# Nanobody variants against a *Herbaspirillum* winged helix-turn-helix domain-containing protein

Target sequence: MSSRIDQLAEILRTTPGNSREDQRSRMMKAMQRTGHITTFEAMRFLDVYDPRPRIYELRGEGKPVKTVMRIEQTESGEHHRIGVYILEGK

Starting nanobody, numbered sequentially along the chain: QVQLQESGGGLVQAGGSLRLSCATSTHSLSNYAMAWFRQAPGKEREFVAVLNGGTGRTDYANSVKNRFTISRDNAKNTVYLQMNSLKPEDTAVYYCAALGITPRSSSSFLGWNWGQGTQVTVSS

Co-folded model of the target and the binder:
Amino acid sequence: MSSRIDQLAEILRTTPGNSREDQRSRMMKAMQRTGHITTFEAMRFLDVYDPRPRIYELRGEGKPVKTVMRIEQTESGEHHRIGVYILEGK
Amino acid sequence: QVQLQESGGGLVQAGGSLRLSCATSTHSLSNYAMAWFRQAPGKEREFVAVLNGGTGRTDYANSVKNRFTISRDNAKNTVYLQMNSLKPEDTAVYYCAALGITPRSSSSFLGWNWGQGTQVTVSS
Repeated sequence: MSSRIDQLAEILRTTPGNSREDQRSRMMKAMQRTGHITTFEAMRFLDVYDPRPRIYELRGEGKPVKTVMRIEQTESGEHHRIGVYILEGK
Repeated sequence: QVQLQESGGGLVQAGGSLRLSCATSTHSLSNYAMAWFRQAPGKEREFVAVLNGGTGRTDYANSVKNRFTISRDNAKNTVYLQMNSLKPEDTAVYYCAALGITPRSSSSFLGWNWGQGTQVTVSS
């Protein structure tokens, strides 16, 4: 669906920058505006190089981020960590 | 890319039940995480439930926990959302979504594929 990709692209365009703070801000906007963000979407569309530390940092700031699914292993046997994150508790 | 078609929506009284269905084009649900999301008018789309096709694990939004159940029928390649004790605040368009979780899924790890949605209206 092009509108989801377009929504994520708009977030990147309007919230640029490479700092950890910029990356956290983009992930927060994605969860707030679209209800969720995945590890792959953050990396591919929000220019977040490693989403997992950013989630840890957001939780440390008191943001109500919930991991609703985690994938720890690929079919090839390599460890691959993919999360689906939402904001809970408003 | 997997194709999804939701059905089973409708009008129901508060306290009632509905079961939503999501027919999928895949022959192997084990290669996907399957989820339900919903979007009320003027609100953001929100997560409802997810089922990991590989492990069978499920998770739910707190607002629906203990009222909604996500399940699947592998023989029919169909995912369900059983919605009990419905409230007016559950009124929304419900979307089925699929995320490839193995290298063999055609859109592995790229993001959710979405269905067209089915309307659920809960009257008080």

All structures described here, and every gain, loss or neutral effect, come from computation rather than measurement.

## CDR3 and CDR1

The first variant, Arg104Tyr in the nanobody's CDR3, ranks lower than the starting design. Arg104 has no consistent contact with the target, yet with tyrosine in its place the complex cannot be modelled reliably. The contacts do not explain this, and the starting design remains the current lead.

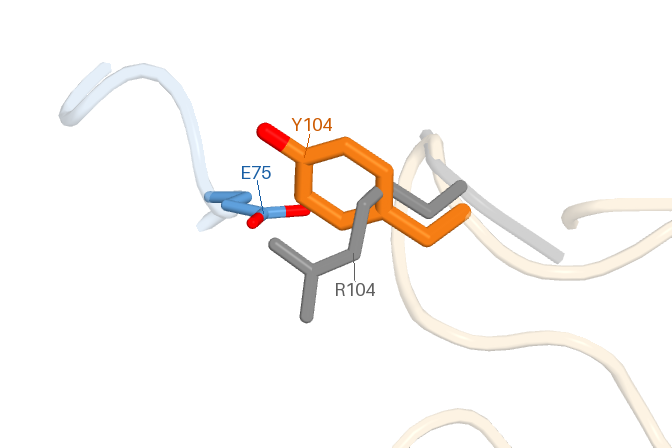
Arg104Tyr is laid onto the earlier pose near target Glu75, with the old side chain in gray, the new one in orange and target residues in blue. Throughout, dashed lines are the polar contacts of just the one model drawn; only those that persist from model to model count as bonds in the text.

Phe109Arg, also in CDR3, is disfavored by the calculation. Phe109 rests against target Phe40 and Ile82, two nonpolar side chains, whereas the arginine variant has no well-defined binding geometry. A long, charged side chain is probably a poor match for this hydrophobic surface.

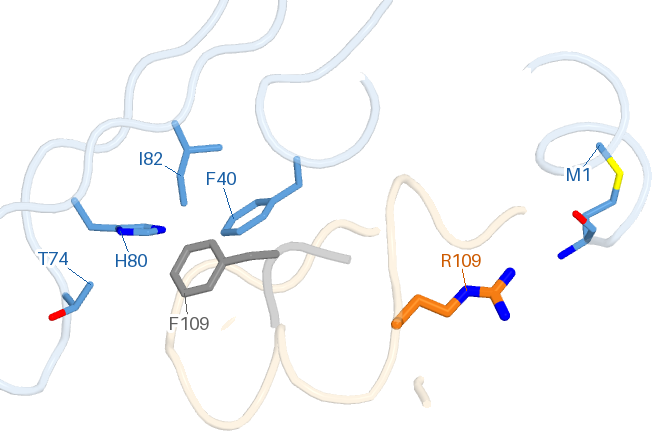
Phe109Arg is overlaid on the earlier pose, with target residues including Phe40, Thr74 and Ile82.

In CDR1, Ala33Thr scores below the current lead. The alanine methyl group touches target Met69, and the threonine variant cannot be placed with confidence. Threonine adds both a branch and a hydroxyl close to the backbone, and there may be too little room for them beside the methionine.

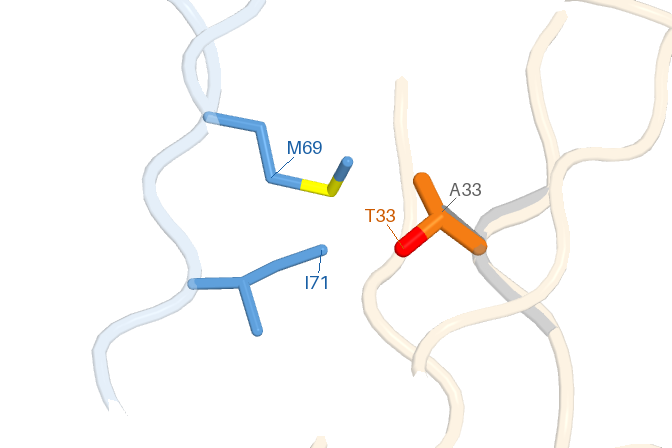
Ala33Thr is laid onto the earlier pose beside target Met69 and Ile71.

Arg104Met is predicted to destabilize the complex. As with tyrosine, no dependable arrangement of the two chains emerges, although the arginine has no steady partner to lose. Both replacements remove a positive charge, so a loose attraction to nearby target Glu75 or an effect on loop shape is conceivable, but neither is demonstrated.

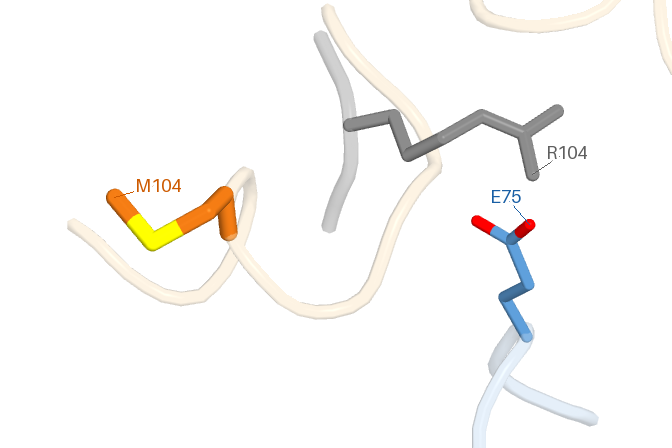
Arg104Met is shown on the earlier pose with target Glu75.

## CDR2 and the flanks of CDR3

The CDR2 mutation Val50Ser ranks lower than the current lead. Val50 lies against target Val68 and Met69, on one of the target's strands, and with serine the binding mode becomes uncertain. Serine is smaller and polar, so it would leave these hydrophobic side chains less covered, which is the likely cost.

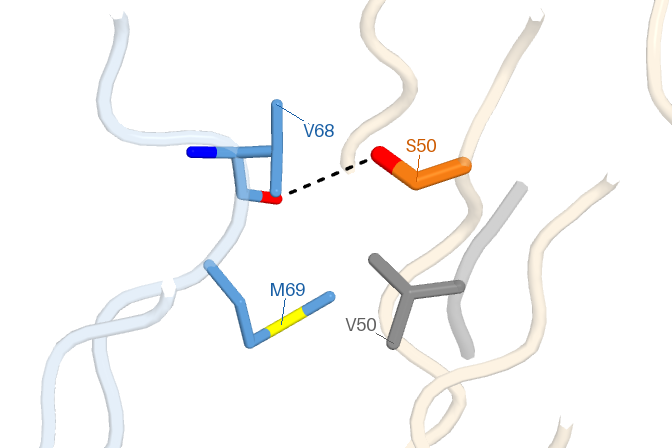
Val50Ser is shown with target Val68 and Met69.

The calculation disfavors Trp112Leu, near the end of CDR3. Trp112 forms a hydrogen bond with target His36 and presses against both His36 and Val84; the leucine variant yields no trustworthy placement. Leucine has neither the broad ring nor a polar group, and it may give up the tryptophan's interactions without supporting an alternative.

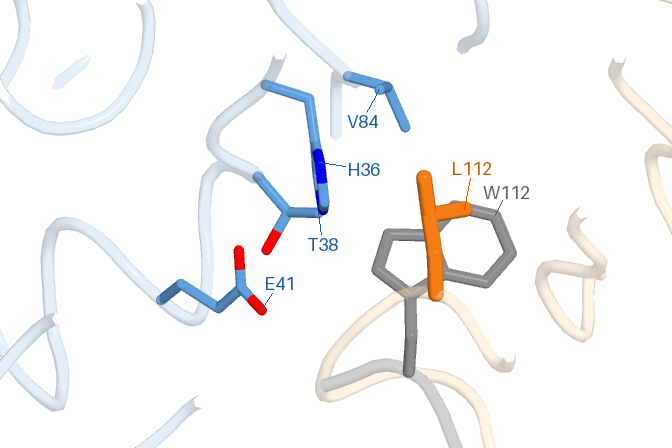
Trp112Leu is shown among target His36, Thr38, Glu41 and Val84.

Asp59Gly in CDR2 scores about level with the current lead and is not carried forward. Asp59 forms a salt bridge with target Lys66 and contacts Val68, while glycine only grazes target Val68 and Met69. Nearby, nanobody Asn62 gains a hydrogen bond to Lys66 and loses a backbone hydrogen bond to target Glu88. The salt bridge thus appears dispensable here, perhaps because Asn62 offers the lysine another partner.

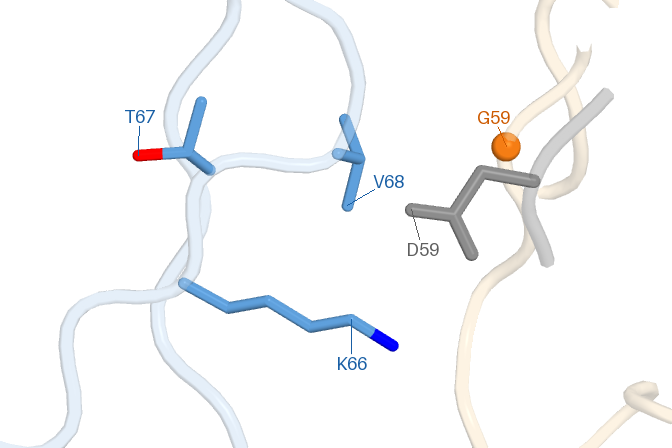
Asp59Gly is shown beside target Lys66, Thr67 and Val68.

Leu99Trp, at the start of CDR3, is predicted to destabilize the complex. Leu99 makes only glancing contact with target Val84, which might suggest space to fill, but the tryptophan variant has no reliable orientation on the target. The large, rigid indole may exceed the available space or disturb the base of the loop.

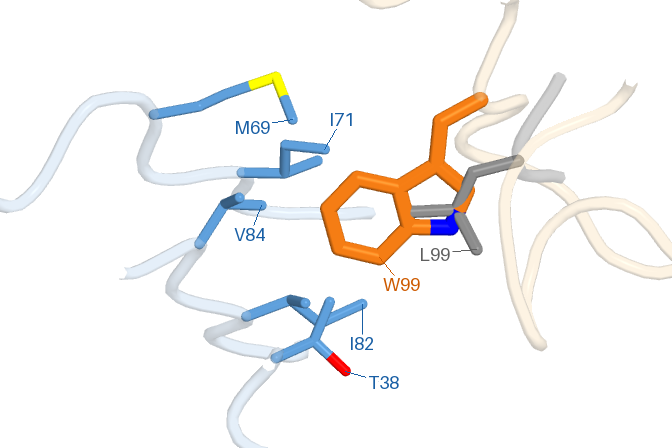
Leu99Trp is shown with target Thr38, Met69, Ile71, Ile82 and Val84.

Trp112Glu ranks higher and becomes the current lead. The nanobody shifts on the target: the tryptophan's interactions with His36 and Val84 disappear, and Glu112 lightly brushes target Ser3, Arg4 and Ile5. Framework Phe37 gains contact with target Gly35, while nanobody Phe109 loses target Ile82.

Unlike leucine, glutamate may suit the polar surroundings near the target's N-terminus, although no salt bridge to Arg4 is seen. Its own contacts are too light to explain the gain, which may belong to the new pose as a whole.

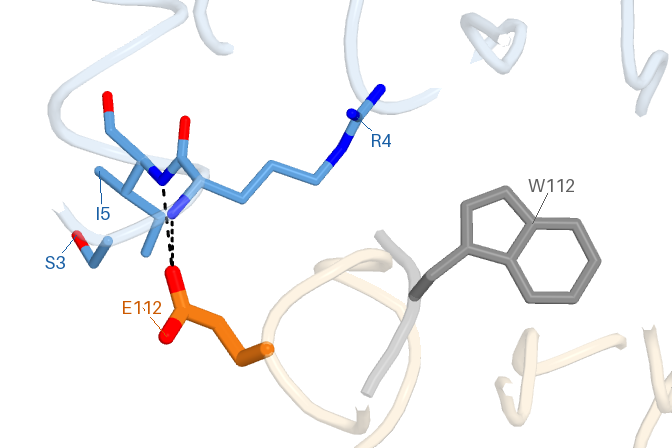
Trp112Glu is shown with target Ser3, Arg4 and Ile5, with the old binder laid onto the new pose.

## CDR2 and the target strand around Val68

Leu51Phe in CDR2 scores below the current lead. Leu51 is only marginally in touch with target Met69, and phenylalanine has no persistent contact at all. Nanobody Asn62 also loses its backbone hydrogen bond to target Glu88. The larger ring brings no new interface and may instead perturb CDR2 from within the nanobody.

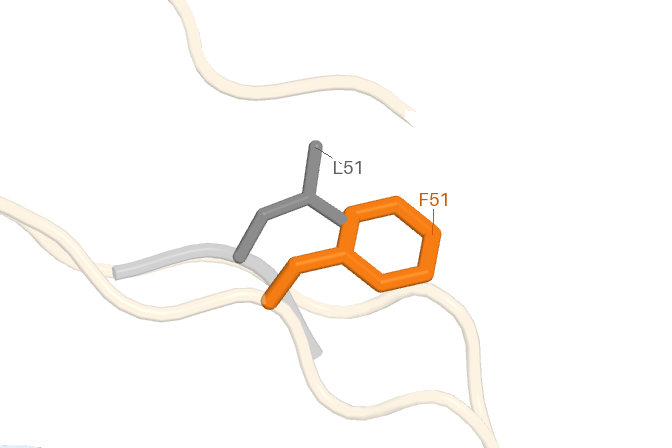
Leu51Phe is shown alone, with no target residue close enough to be drawn.

Val50Ile is favored by the calculation and is carried forward. Isoleucine keeps the valine's contacts with target Val68 and Met69 and also reaches Val84. In CDR3, Phe109 gains contacts with target Phe40 and Glu41, and Leu110 gains a backbone hydrogen bond to target His36. Together with the serine result, this suggests that position 50 faces a hydrophobic patch that one extra carbon fills more completely.

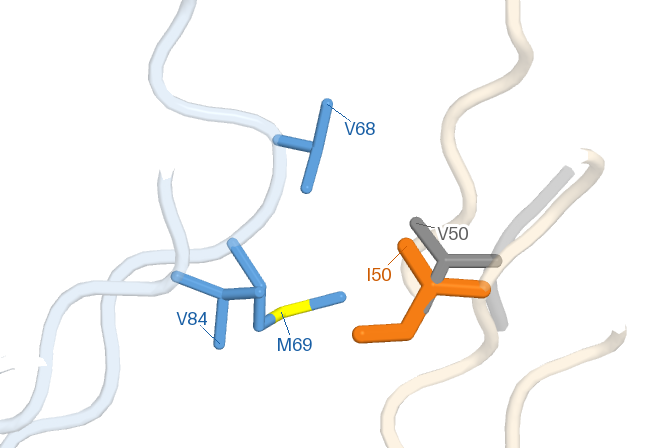
Val50Ile is shown against target Val68, Met69 and Val84.

The double variant Asp59Asn with Ser108Asp ranks far lower than the current lead. In the lead, Asp59 pairs with target Lys66 and touches Val68, and Ser108 in CDR3 sits against target Phe40. With both mutations, the position of the nanobody is no longer well determined.

Glycine at position 59 was tolerated in an earlier background, so loss of the salt bridge alone is an unlikely explanation. A carboxylate beside Phe40 and its acidic neighbor Glu41 could be costly, but the two mutations are not tested separately.

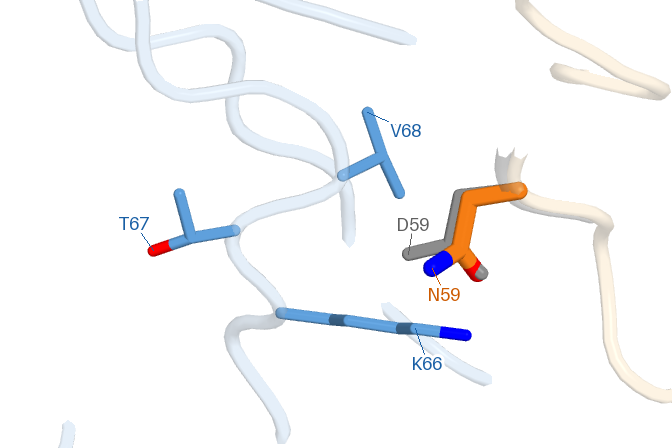
Asp59Asn is laid onto the earlier pose beside target Lys66, Thr67 and Val68.

## CDR3 and the target surface from Phe40 to Ile82

Ile101Pro is disfavored relative to the current lead. Ile101 contacts target Ile71 and forms a backbone hydrogen bond to Gln73; proline touches Ile71, Gln73 and Ile82 but lacks that bond. Nanobody Ala33 and Leu99 gain contacts with target Ile71 and His36, respectively. However, Phe109 loses target Glu41, and Leu110 loses its backbone hydrogen bonds to target Arg4 and His36.

Proline restricts the backbone and has no amide hydrogen to donate. It plausibly reshapes CDR3, at a cost in hydrogen bonding that the added packing does not repay.

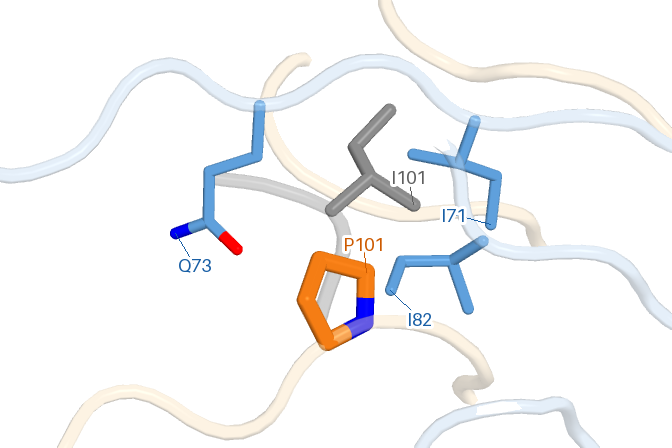
Ile101Pro is shown with target Ile71, Gln73 and Ile82, with the old binder laid onto the new pose.

Phe109Val is predicted to stabilize the complex, and this variant becomes the current lead. By this stage Phe109 contacts target Ile5, Phe40, Glu41 and Phe45. Valine keeps the last three and exchanges Ile5 for Arg4. An aromatic ring is evidently unnecessary in this pose, and a compact nonpolar side chain may fit more easily against these helical residues. That reading is consistent with the earlier result for arginine, which is both long and charged.

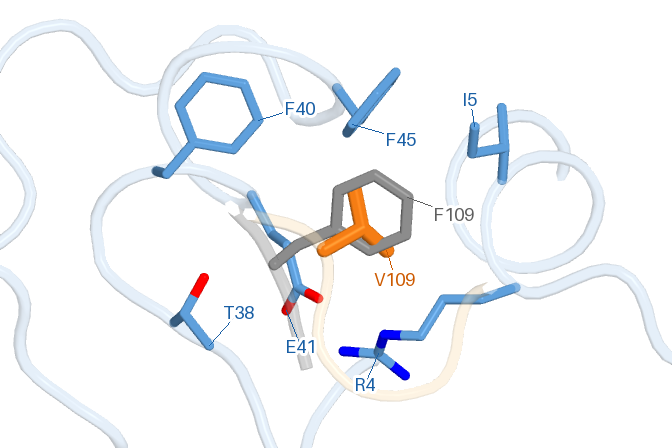
Phe109Val is shown with target residues including Arg4, Ile5, Phe40, Glu41 and Phe45.

Combining Ile50Val with Ile101Leu gives a variant that scores below the current lead. Returning to valine at position 50 preserves the contacts with target Val68 and Met69 but gives up Val84. Leucine at position 101 touches target Ile71, as isoleucine does. Because Val50Ile was favored on its own, its reversal probably contributes to the decline, while the effect of Ile101Leu remains unresolved.

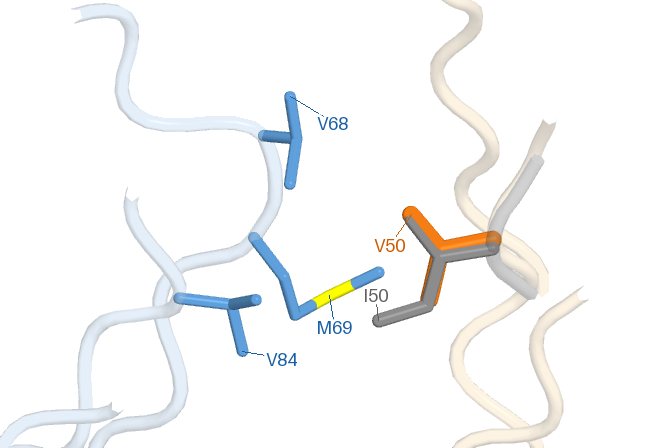
Ile50Val is shown with target Val68, Met69 and Val84.

Leu99Met together with Ser108Arg ranks higher, and both mutations are carried forward. Leu99 only skims target Ile71, Ile82 and Val84, whereas methionine settles against Ile82. Arg108 retains the serine's contact with target Phe40.

The slender, flexible methionine may reach into a space that tryptophan cannot use. Arginine offers a long chain and a cationic group, both compatible with an aromatic ring, and it carries the opposite charge to the aspartate tried earlier. Either mutation, or both, could account for the gain.

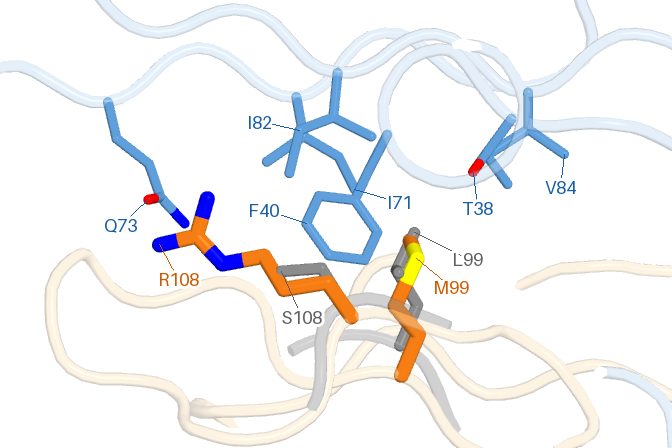
Ser108Arg and Leu99Met are shown with target residues including Phe40, Ile71, Ile82 and Val84.

Leu110Tyr is strongly disfavored by the calculation and is not kept. Leu110 lies against target His36 and forms backbone hydrogen bonds to His36 and Glu41. With tyrosine the nanobody moves, and those interactions give way to contacts with target Phe40 and Arg44, including a hydrogen bond to Arg44.

Framework Phe37 and Trp114 gain contacts with target Gly35 and His36, respectively, but three CDR3 contacts are lost: Met99 with target Ile82, Pro103 with Glu75 and Val109 with Arg4. The bulkier ring probably cannot occupy the leucine's site, so the loop is displaced along much of its length.

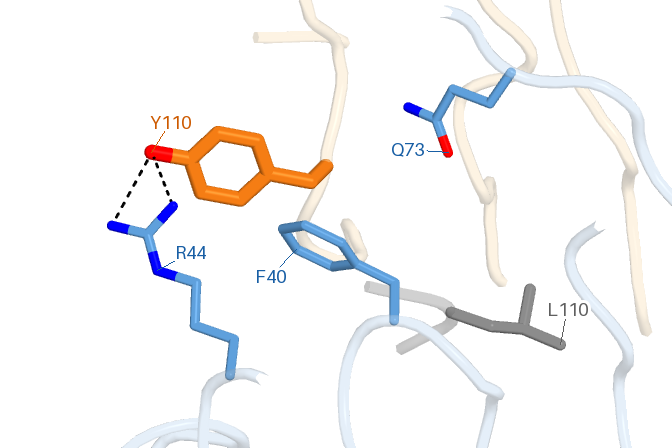
Leu110Tyr is shown with target Phe40, Arg44 and Gln73, with the old binder laid onto the new pose.

## The complex as a whole

The best design carries Val50Ile, Leu99Met, Ser108Arg, Phe109Val and Trp112Glu. It ranks far higher than the starting nanobody, and its interface is predicted with confidence.

Final sequence: QVQLQESGGGLVQAGGSLRLSCATSTHSLSNYAMAWFRQAPGKEREFVAILNGGTGRTDYANSVKNRFTISRDNAKNTVYLQMNSLKPEDTAVYYCAAMGITPRSSSRVLGENWGQGTQVTVSS

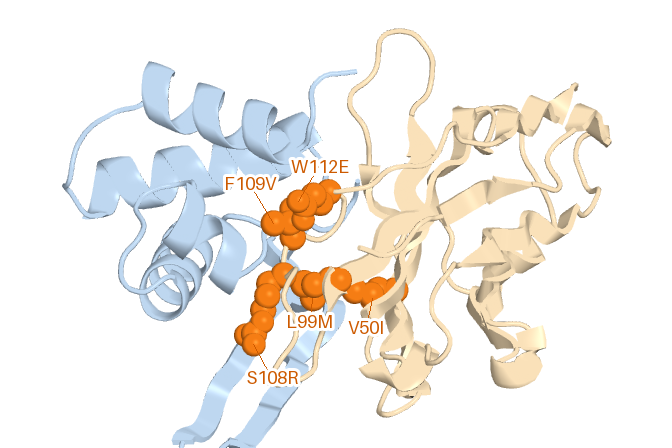
The final complex is shown with the target in pale blue, the binder in pale orange and the side chains that differ from the start as orange spheres.

## What the target wants from a binder

The predictions favor closely fitted nonpolar side chains over the target's strands. Isoleucine at binder position 50 covers target Val68, Met69 and Val84, and ranks above valine, which in turn ranks above serine. Binder Ile101 meets target Ile71, Met99 meets Ile82, and framework Phe47 lies on Val68 and Ile86. Alanine is preferred to threonine at binder position 33.

Around the target's helices and the His36 loop, the calculations favor valine at binder position 109, leucine at 110 and glutamate at 112. Arg108 against target Phe40 is favored in combination with Met99, the only context in which it is tested.

Backbone hydrogen bonds help hold the modelled pose: binder Arg45 to target Gly35, Tyr60 to Lys66, Ile101 to Gln73, and Leu110 to His36 and Glu41. The salt bridge from binder Asp59 to target Lys66 persists but appears less important.

The predictions argue against large aromatic residues at binder positions 51, 99 and 110, proline at 101, arginine at 109, leucine at 112, and the pairing of Asn59 with Asp108. They also favor keeping Arg104 over tyrosine or methionine, even though it shows no steady contact with the target.